Interviewer: The target is a bacterial DUF5615 domain-containing protein: MQFIVDESSGRAVVHYLRTAGHEVLAVAEAMPEANDRDILARAMSEGRILITNDKDFGELVFRSGQGHHGVVLLRLHAESPANRVRVLMGVLQRYADRLAGHFTVATEGGVRIRPTR

The starting binder is a nanobody, numbered sequentially along its chain: EVQLAESGGGLVEPGGSLRLSCAASGRLSDMDMVGWGRQAPGKQRELVATIIDGDDKLYVDSVKGRFTISRDNAKNTVYLQMNSLKPEDTAVYYCNANQDRPGKPGKTSWGQGTQVTVSS

Computed backbone of the complex, before any changes:
């Protein structure tokens, strides 16, 4: 799968996805001064699923109604790199084929997947 | 950039055990993540086990309870103890490490891999 990972998600998420054999564009590496609109535009143009831990960015995408190739918002109570990877790994193990074109919210307690309109 | 060298792979019967070792040229205590991935023929590479921030251990569900990751900072080595091996564990196992360095965002280093074959 192809992902774009914003800076809020951290290096551990990028490393996990690459270890799992996914192609990852890390914003911190490739787009260090990009704003949220630039990141979303890059995800759309390249068909990448966006991974973000930024609630404000995730809400902007959801409320804007703009098309996207999929968004995974990590809304965690425990903000550790290990916990981000643990939750994302659970999402990919259970729901990988449902992420494209959907807005997904993942917490320690569950995953909610909504289709893009 | 750290250089990584795996050893300890081999042929083993189902139910057997192997211990993989990964020697590093750089200091493993400086790594944000160290761990093991694997790739079976015709399949995507997958994470097996990782140590995050020096202390937190994560395992893929298929190996949880059977595999144990550990590290010895004095020997600059990370280990993967593999017990109760199954034919589906057959793969090339790769050591990996990630470090954020000045002027260069986090970069993953990979070893050359060591073959593990589980066959009756």
């Amino acid at each position: 799968m192809q992902f774009i990972v914003d800076e809020s998600s951290g290096r551990a998420v990028v490393h996990y996805l690459r270890t799992a054999g996914h192609e990852v564009l890390a914003v911190a590496e490739a787009m260090p001064e990009a704003n949220d609109r630039d990141i979303l535009a890059r995800a759309m143009s390249e068909g990448r699923i966006l991974i973000t831990n930024d609630k404000d960015f995730g809400e902007l995408v959801f409320r804007s109604g703009q098309g996207h190739h999929g968004v995974v918002l990590l809304r965690l109570h425990a903000e550790s790199p290990a916990n981000r990877v643990r939750v994302l790994m659970g999402v990919l193990q259970r729901y990988a084929d449902r992420l494209a074109g959907h807005f997904t919210v993942a917490t320690e307690g569950g995953v909610r997947i909504r289709p893009t309109r | 950039e750290v250089q990584l060298a795996e050893s300890g792979g081999g042929l083993v019967e189902p139910g057997g055990s192997l211990r993989l070792s990964c020697a590093a040229s750089g200091r493993l205590s400086d790594m944000d993540m160290v761990g093991w991935g694997r790739q079976a023929p015709g399949k995507q590479r997958e994470l097996v086990a990782t140590i995050i921030d020096g202390d937190d251990k994560l395992y893929v569900d298929s190996v949880k309870g059977r595999f144990t990751i550990s590290r010895d900072n004095a020997k600059n080595t990370v280990y993967l103890q593999m017990n109760s091996l199954k034919p589906e564990d057959t793969a090339v196992y790769y050591c990996n490490a990630n470090q954020d360095r000045p002027g260069k965002p986090g970069k993953t280093s990979w070893g050359q891999g060591t073959q593990v074959t589980v066959s009756s």

How does it sit?

Designer: Against a mostly helical surface. In CDR1, D32 forms a salt bridge with target R11, and M33 packs on A12 and H15. CDR2 covers the target's P81 to M89, CDR3 gathers around its R11 and H15, and the framework meets its Y16 and T19. Every structure and binding outcome here is computed rather than measured.

Interviewer: Binder T108, in CDR3, packs on target H15 and hydrogen-bonds to it. Is T108H worth it?

Designer: Not for binding; no change is expected, so the parent stays. Histidine packs on H15 and R18 but loses the hydrogen bond, perhaps an even trade.

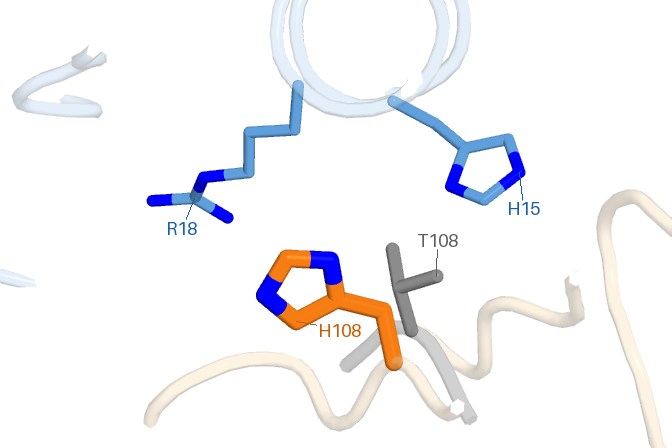
T108H beside target H15 and R18, with the old side chain gray, the new one orange and target residues blue. Each close-up shows one of several predicted models, with close polar atoms joined by dashes; only those that persist from model to model count as bonds in the text.

Interviewer: In CDR2, I52 packs on target P81, A82 and V85, D56 meets A82, and Y59 grazes M89. How does I52T with D56Y and Y59H rank?

Designer: Far below the parent in predicted binding, with no reliable placement on the target. Polar threonine may suit that nonpolar patch poorly, but the changes aren't separated.

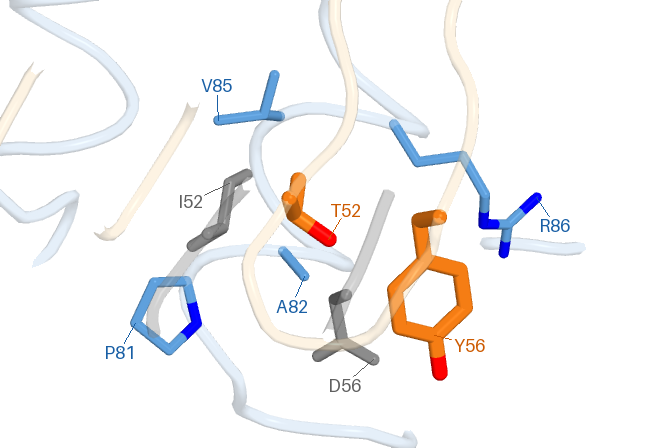
I52T and D56Y with target P81, A82, V85 and R86.

Interviewer: D32 pairs with target R11. In CDR3, K104 has no steady contact and G106 brushes R11, R18 and E29. What do D32F, K104G and G106I do?

Designer: They enhance the predicted interaction, and this becomes the parent. F32 packs on target R11 and A12. I106 packs on R11, V14 and E29, with backbone hydrogen bonds to R18 and E29, while G104 makes no lasting contact. The added packing plausibly outweighs the lost salt bridge, though the credit is shared.

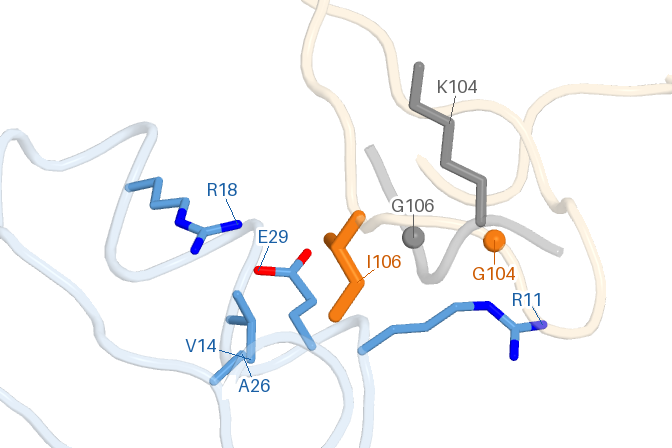
G106I and K104G with target R11, V14, R18, A26 and E29.

Interviewer: M33 rests on target A12 and H15, Y59 skims M89, and CDR3's D100 pairs with R11. Better or worse with M33Y, Y59V and D100W?

Designer: Worse than the parent, by prediction. Y33 keeps the same partners, V59 loses touch, and W100 packs on R11 without a salt bridge. That may be the cost, along with CDR2's lost packing on target V85 and M89.

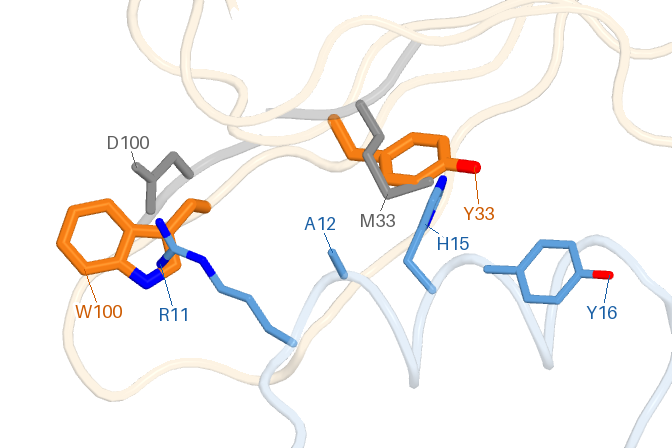
M33Y and D100W with target R11, A12, H15 and Y16.

Interviewer: CDR2's L58 lies on target V85, R86 and M89, Y59 grazes M89, and CDR3's N96 hydrogen-bonds to H15. Are L58V, Y59P and N96D worthwhile?

Designer: Probably not; binding is predicted to fall sharply, and no dependable pose emerges. Valine has less reach, proline can disrupt a strand, and aspartate adds charge; any could contribute.

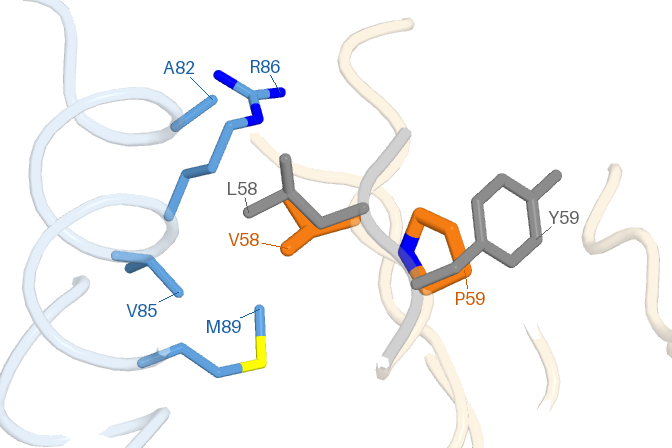
L58V and Y59P with target A82, V85, R86 and M89.

Interviewer: F32 packs on target R11 and A12, D56 on A82, and CDR3's P105 just reaches E29. Where do F32K, D56P and P105D rank?

Designer: Below the parent in modelled binding. P56 still meets A82, and D105 gains a backbone hydrogen bond to R11, but K32 loses contact. Lysine beside a positive arginine is a plausible culprit.

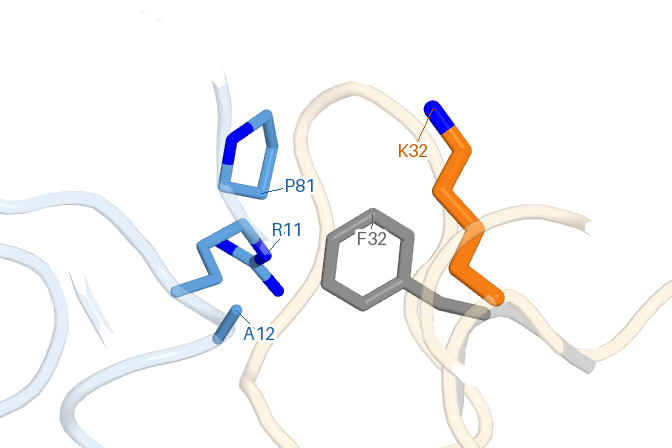
F32K with target R11, A12 and P81.

Interviewer: CDR2's D53 brushes target P81, and L58 covers V85, R86 and M89. How do D53M and L58Y alter the interaction?

Designer: It is predicted to weaken. M53 has no steady partner and Y58 misses V85. The binder shifts, with F32 leaving target R11 and M33 leaving A12. The larger ring may fit poorly.

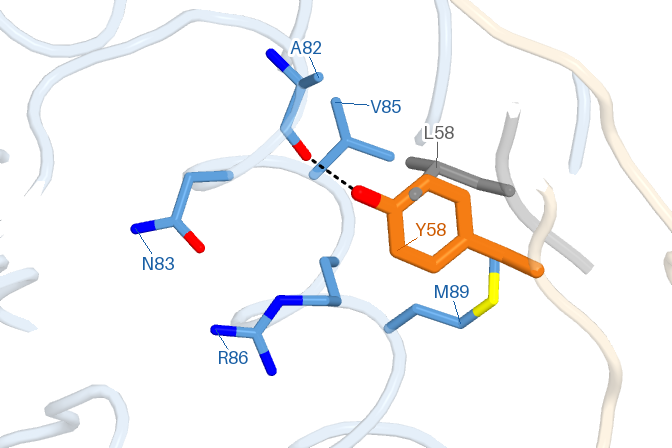
L58Y with target A82, N83, V85, R86 and M89.

Interviewer: With D53 just touching target P81, would D53E alone bind better or worse?

Designer: Neither, by prediction, so the parent stays. Glutamate keeps the charge and the same marginal contact.

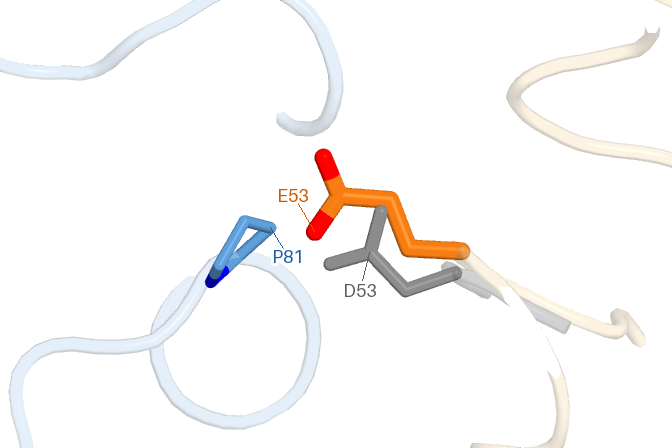
D53E with target P81.

Interviewer: CDR3's N98 packs on target H15. Is N98G worth it?

Designer: Probably, yes. A gain in binding is predicted, making this the parent. Glycine hardly touches H15, but I106 now packs there, giving up some other contacts. D53 gains a salt bridge with target R11, and D100 packs on R11 too. Removing the side chain seems to let the loops resettle.

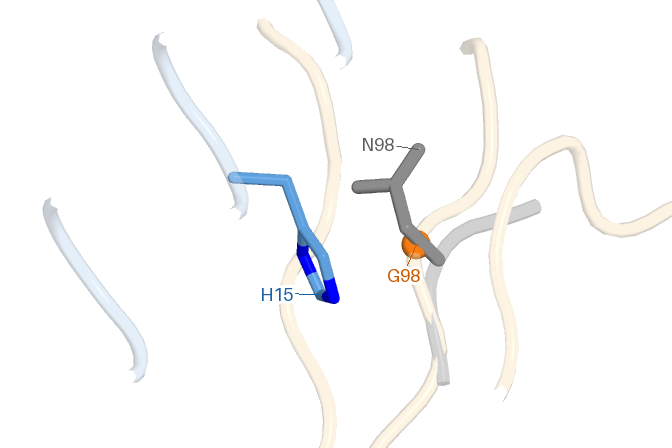
N98G with target H15.

Interviewer: Now F32 packs on target R11 and H15, G98 grazes H15, and I106 meets V14, H15 and E29. How would you rank F32N, G98E and I106R?

Designer: Below the parent, as predicted. E98 forms a salt bridge with R11, but N32 loses contact and R106 brings positive charge close to R11. Repulsion and lost packing probably outweigh the new pair.

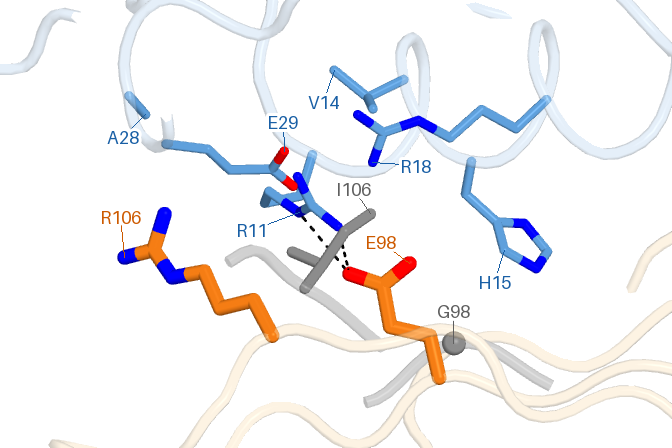
I106R and G98E with target R11, V14, H15, R18, A28 and E29.

Interviewer: What does F32L alone do, replacing the ring against target R11 and H15?

Designer: It diminishes the predicted interaction. Leucine packs on R11 and A12 instead, while D53's salt bridge and N96's hydrogen bond to H15 disappear. A flat aromatic face seems to suit arginine and histidine better than a branched chain does.

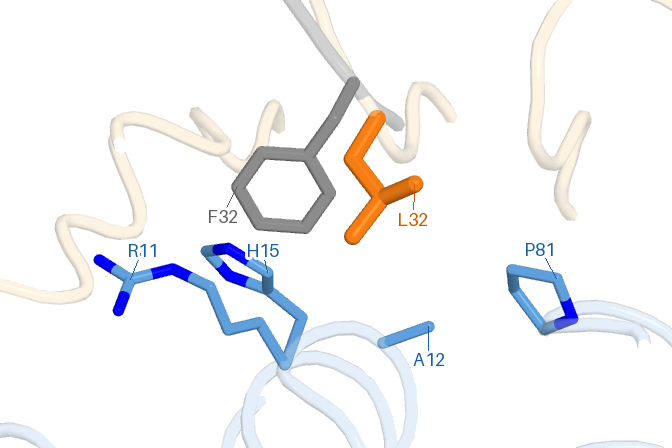
F32L with target R11, A12, H15 and P81.

Interviewer: G98 skims target H15, and D100 packs and pairs with R11. Better or worse with G98H and D100Y?

Designer: Far worse than the parent, by prediction, and the binder's position becomes uncertain. Crowding at 98, losing the acid at 100, or both could be responsible.

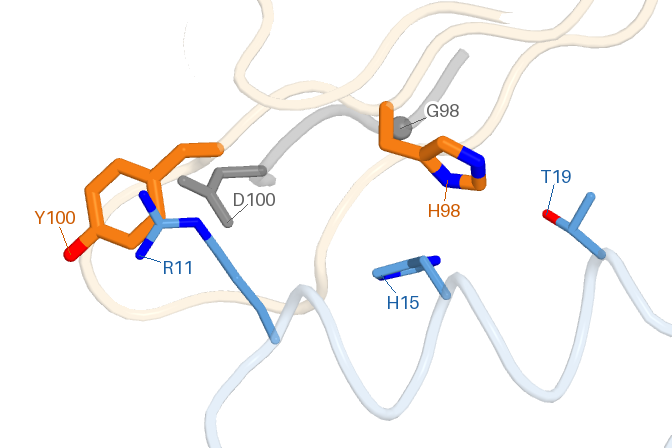
G98H and D100Y with target R11, H15 and T19.

Interviewer: I52 sits on target A82 and V85, and T108 still packs on and hydrogen-bonds to H15. Are I52V and T108I worthwhile?

Designer: Probably, yes; stronger binding is predicted, and this becomes the parent. V52 packs on target P81 and A82, I108 on H15 and R18, and framework D61 gains a backbone hydrogen bond to Q93. Snugger nonpolar packing may explain it, but neither change is isolated.

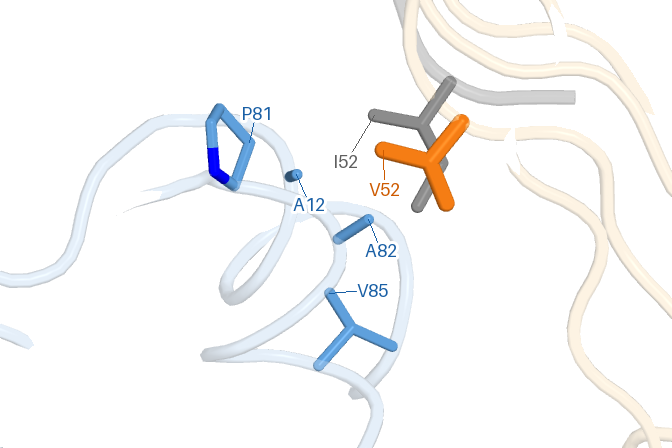
I52V with target A12, P81, A82 and V85.

Interviewer: D53 pairs with target R11, L58 covers V85, R86 and M89, and G98 brushes H15. Where do D53E, L58I and G98N rank?

Designer: Below the parent in expected binding. E53 keeps the salt bridge, N98 barely reaches H15, and I58 trades R86 packing for A82. Framework V60 and D61 lose their hold on target Q93 and R94, which may be the cost.

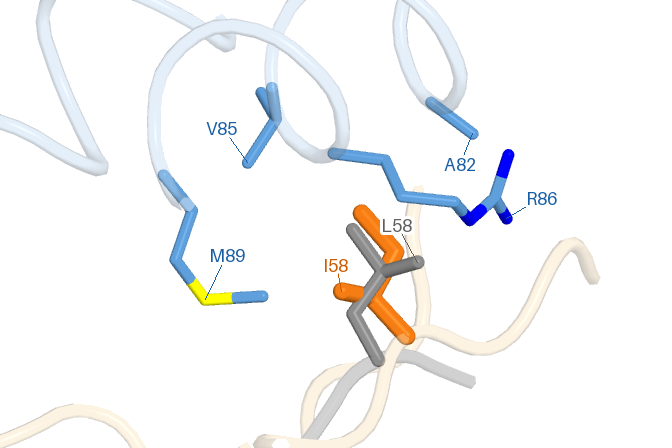
L58I with target A82, V85, R86 and M89.

Interviewer: CDR2's G54 has no steady target contact. How does G54E alter things?

Designer: The predicted interaction is unaltered, and the parent stays. Glutamate finds no partner either.

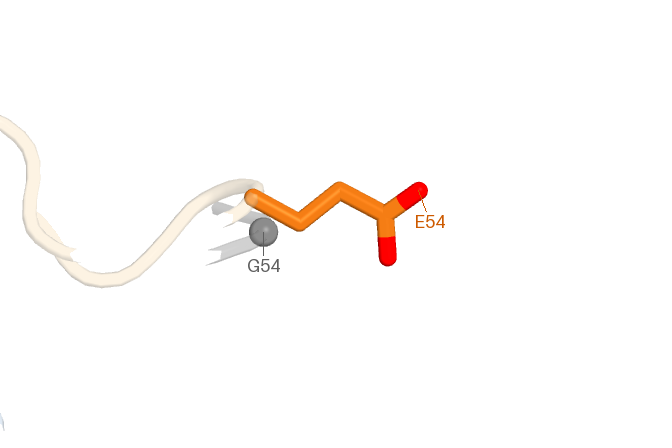
G54E, with no target residue close enough to draw.

Interviewer: D56 meets target A82, L58 spans V85, R86 and M89, and G98 grazes H15. Better or worse with D56N, L58I and G98L?

Designer: Worse than the parent, by prediction. N56 keeps A82, I58 adds it, and L98 packs on R11 and H15. However, F32 leaves target H15, M33 leaves Y16, and D100 stops packing on R11. Bulk at 98 may displace its neighbours.

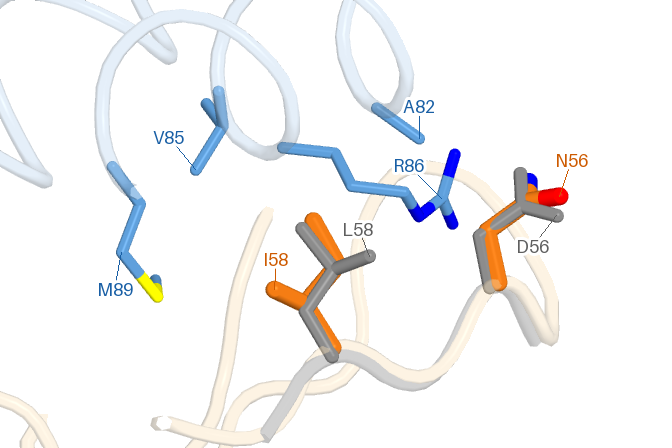
L58I and D56N with target A82, V85, R86 and M89.

Interviewer: CDR1's L28 has no lasting contact, and D56 rests on target A82. Are L28I and D56N worth it?

Designer: Not for binding; no change is expected, so the parent stays. I28 remains out of contact and N56 keeps A82, suggesting the charge at 56 matters little.

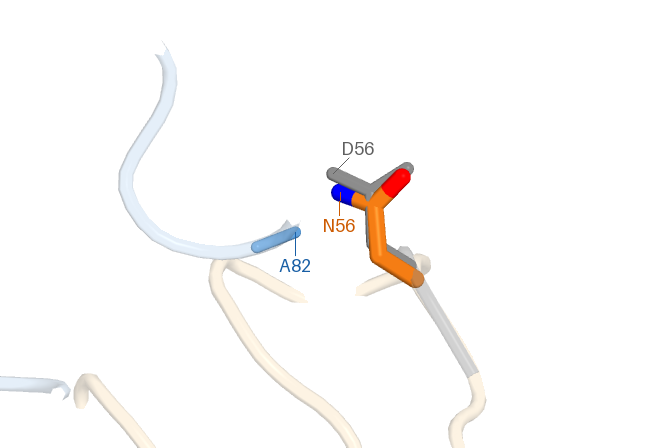
D56N with target A82.

Interviewer: Which design is best overall?

Designer: The one carrying D32F, I52V, N98G, K104G, G106I and T108I, confidently placed and predicted to bind far better than the start: EVQLAESGGGLVEPGGSLRLSCAASGRLSDMFMVGWGRQAPGKQRELVATIVDGDDKLYVDSVKGRFTISRDNAKNTVYLQMNSLKPEDTAVYYCNAGQDRPGGPIKISWGQGTQVTVSS

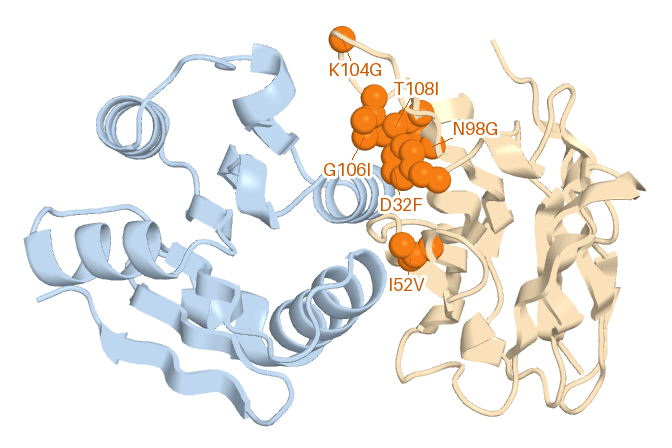
The final complex, target pale blue and binder pale orange, with side chains that differ from the start as orange spheres.

Interviewer: What does this target want from a binder?

Designer: Around target R11 and H15, the predictions favor aromatic F32, acidic D53 and D100, and room left by G98. The best design adds nonpolar packing: M33 on target A12, H15 and Y16, I106 on V14 and H15, and I108 on H15 and R18. V52 and L58 cover the target's P81 to M89 patch, and framework D61 holds its Q93 and R94.

The predictions disfavor leucine at 32. They also argue against positive charge near R11, side chains at 98, aromatics at 100 and replacing L58, though those warnings rest largely on combined changes.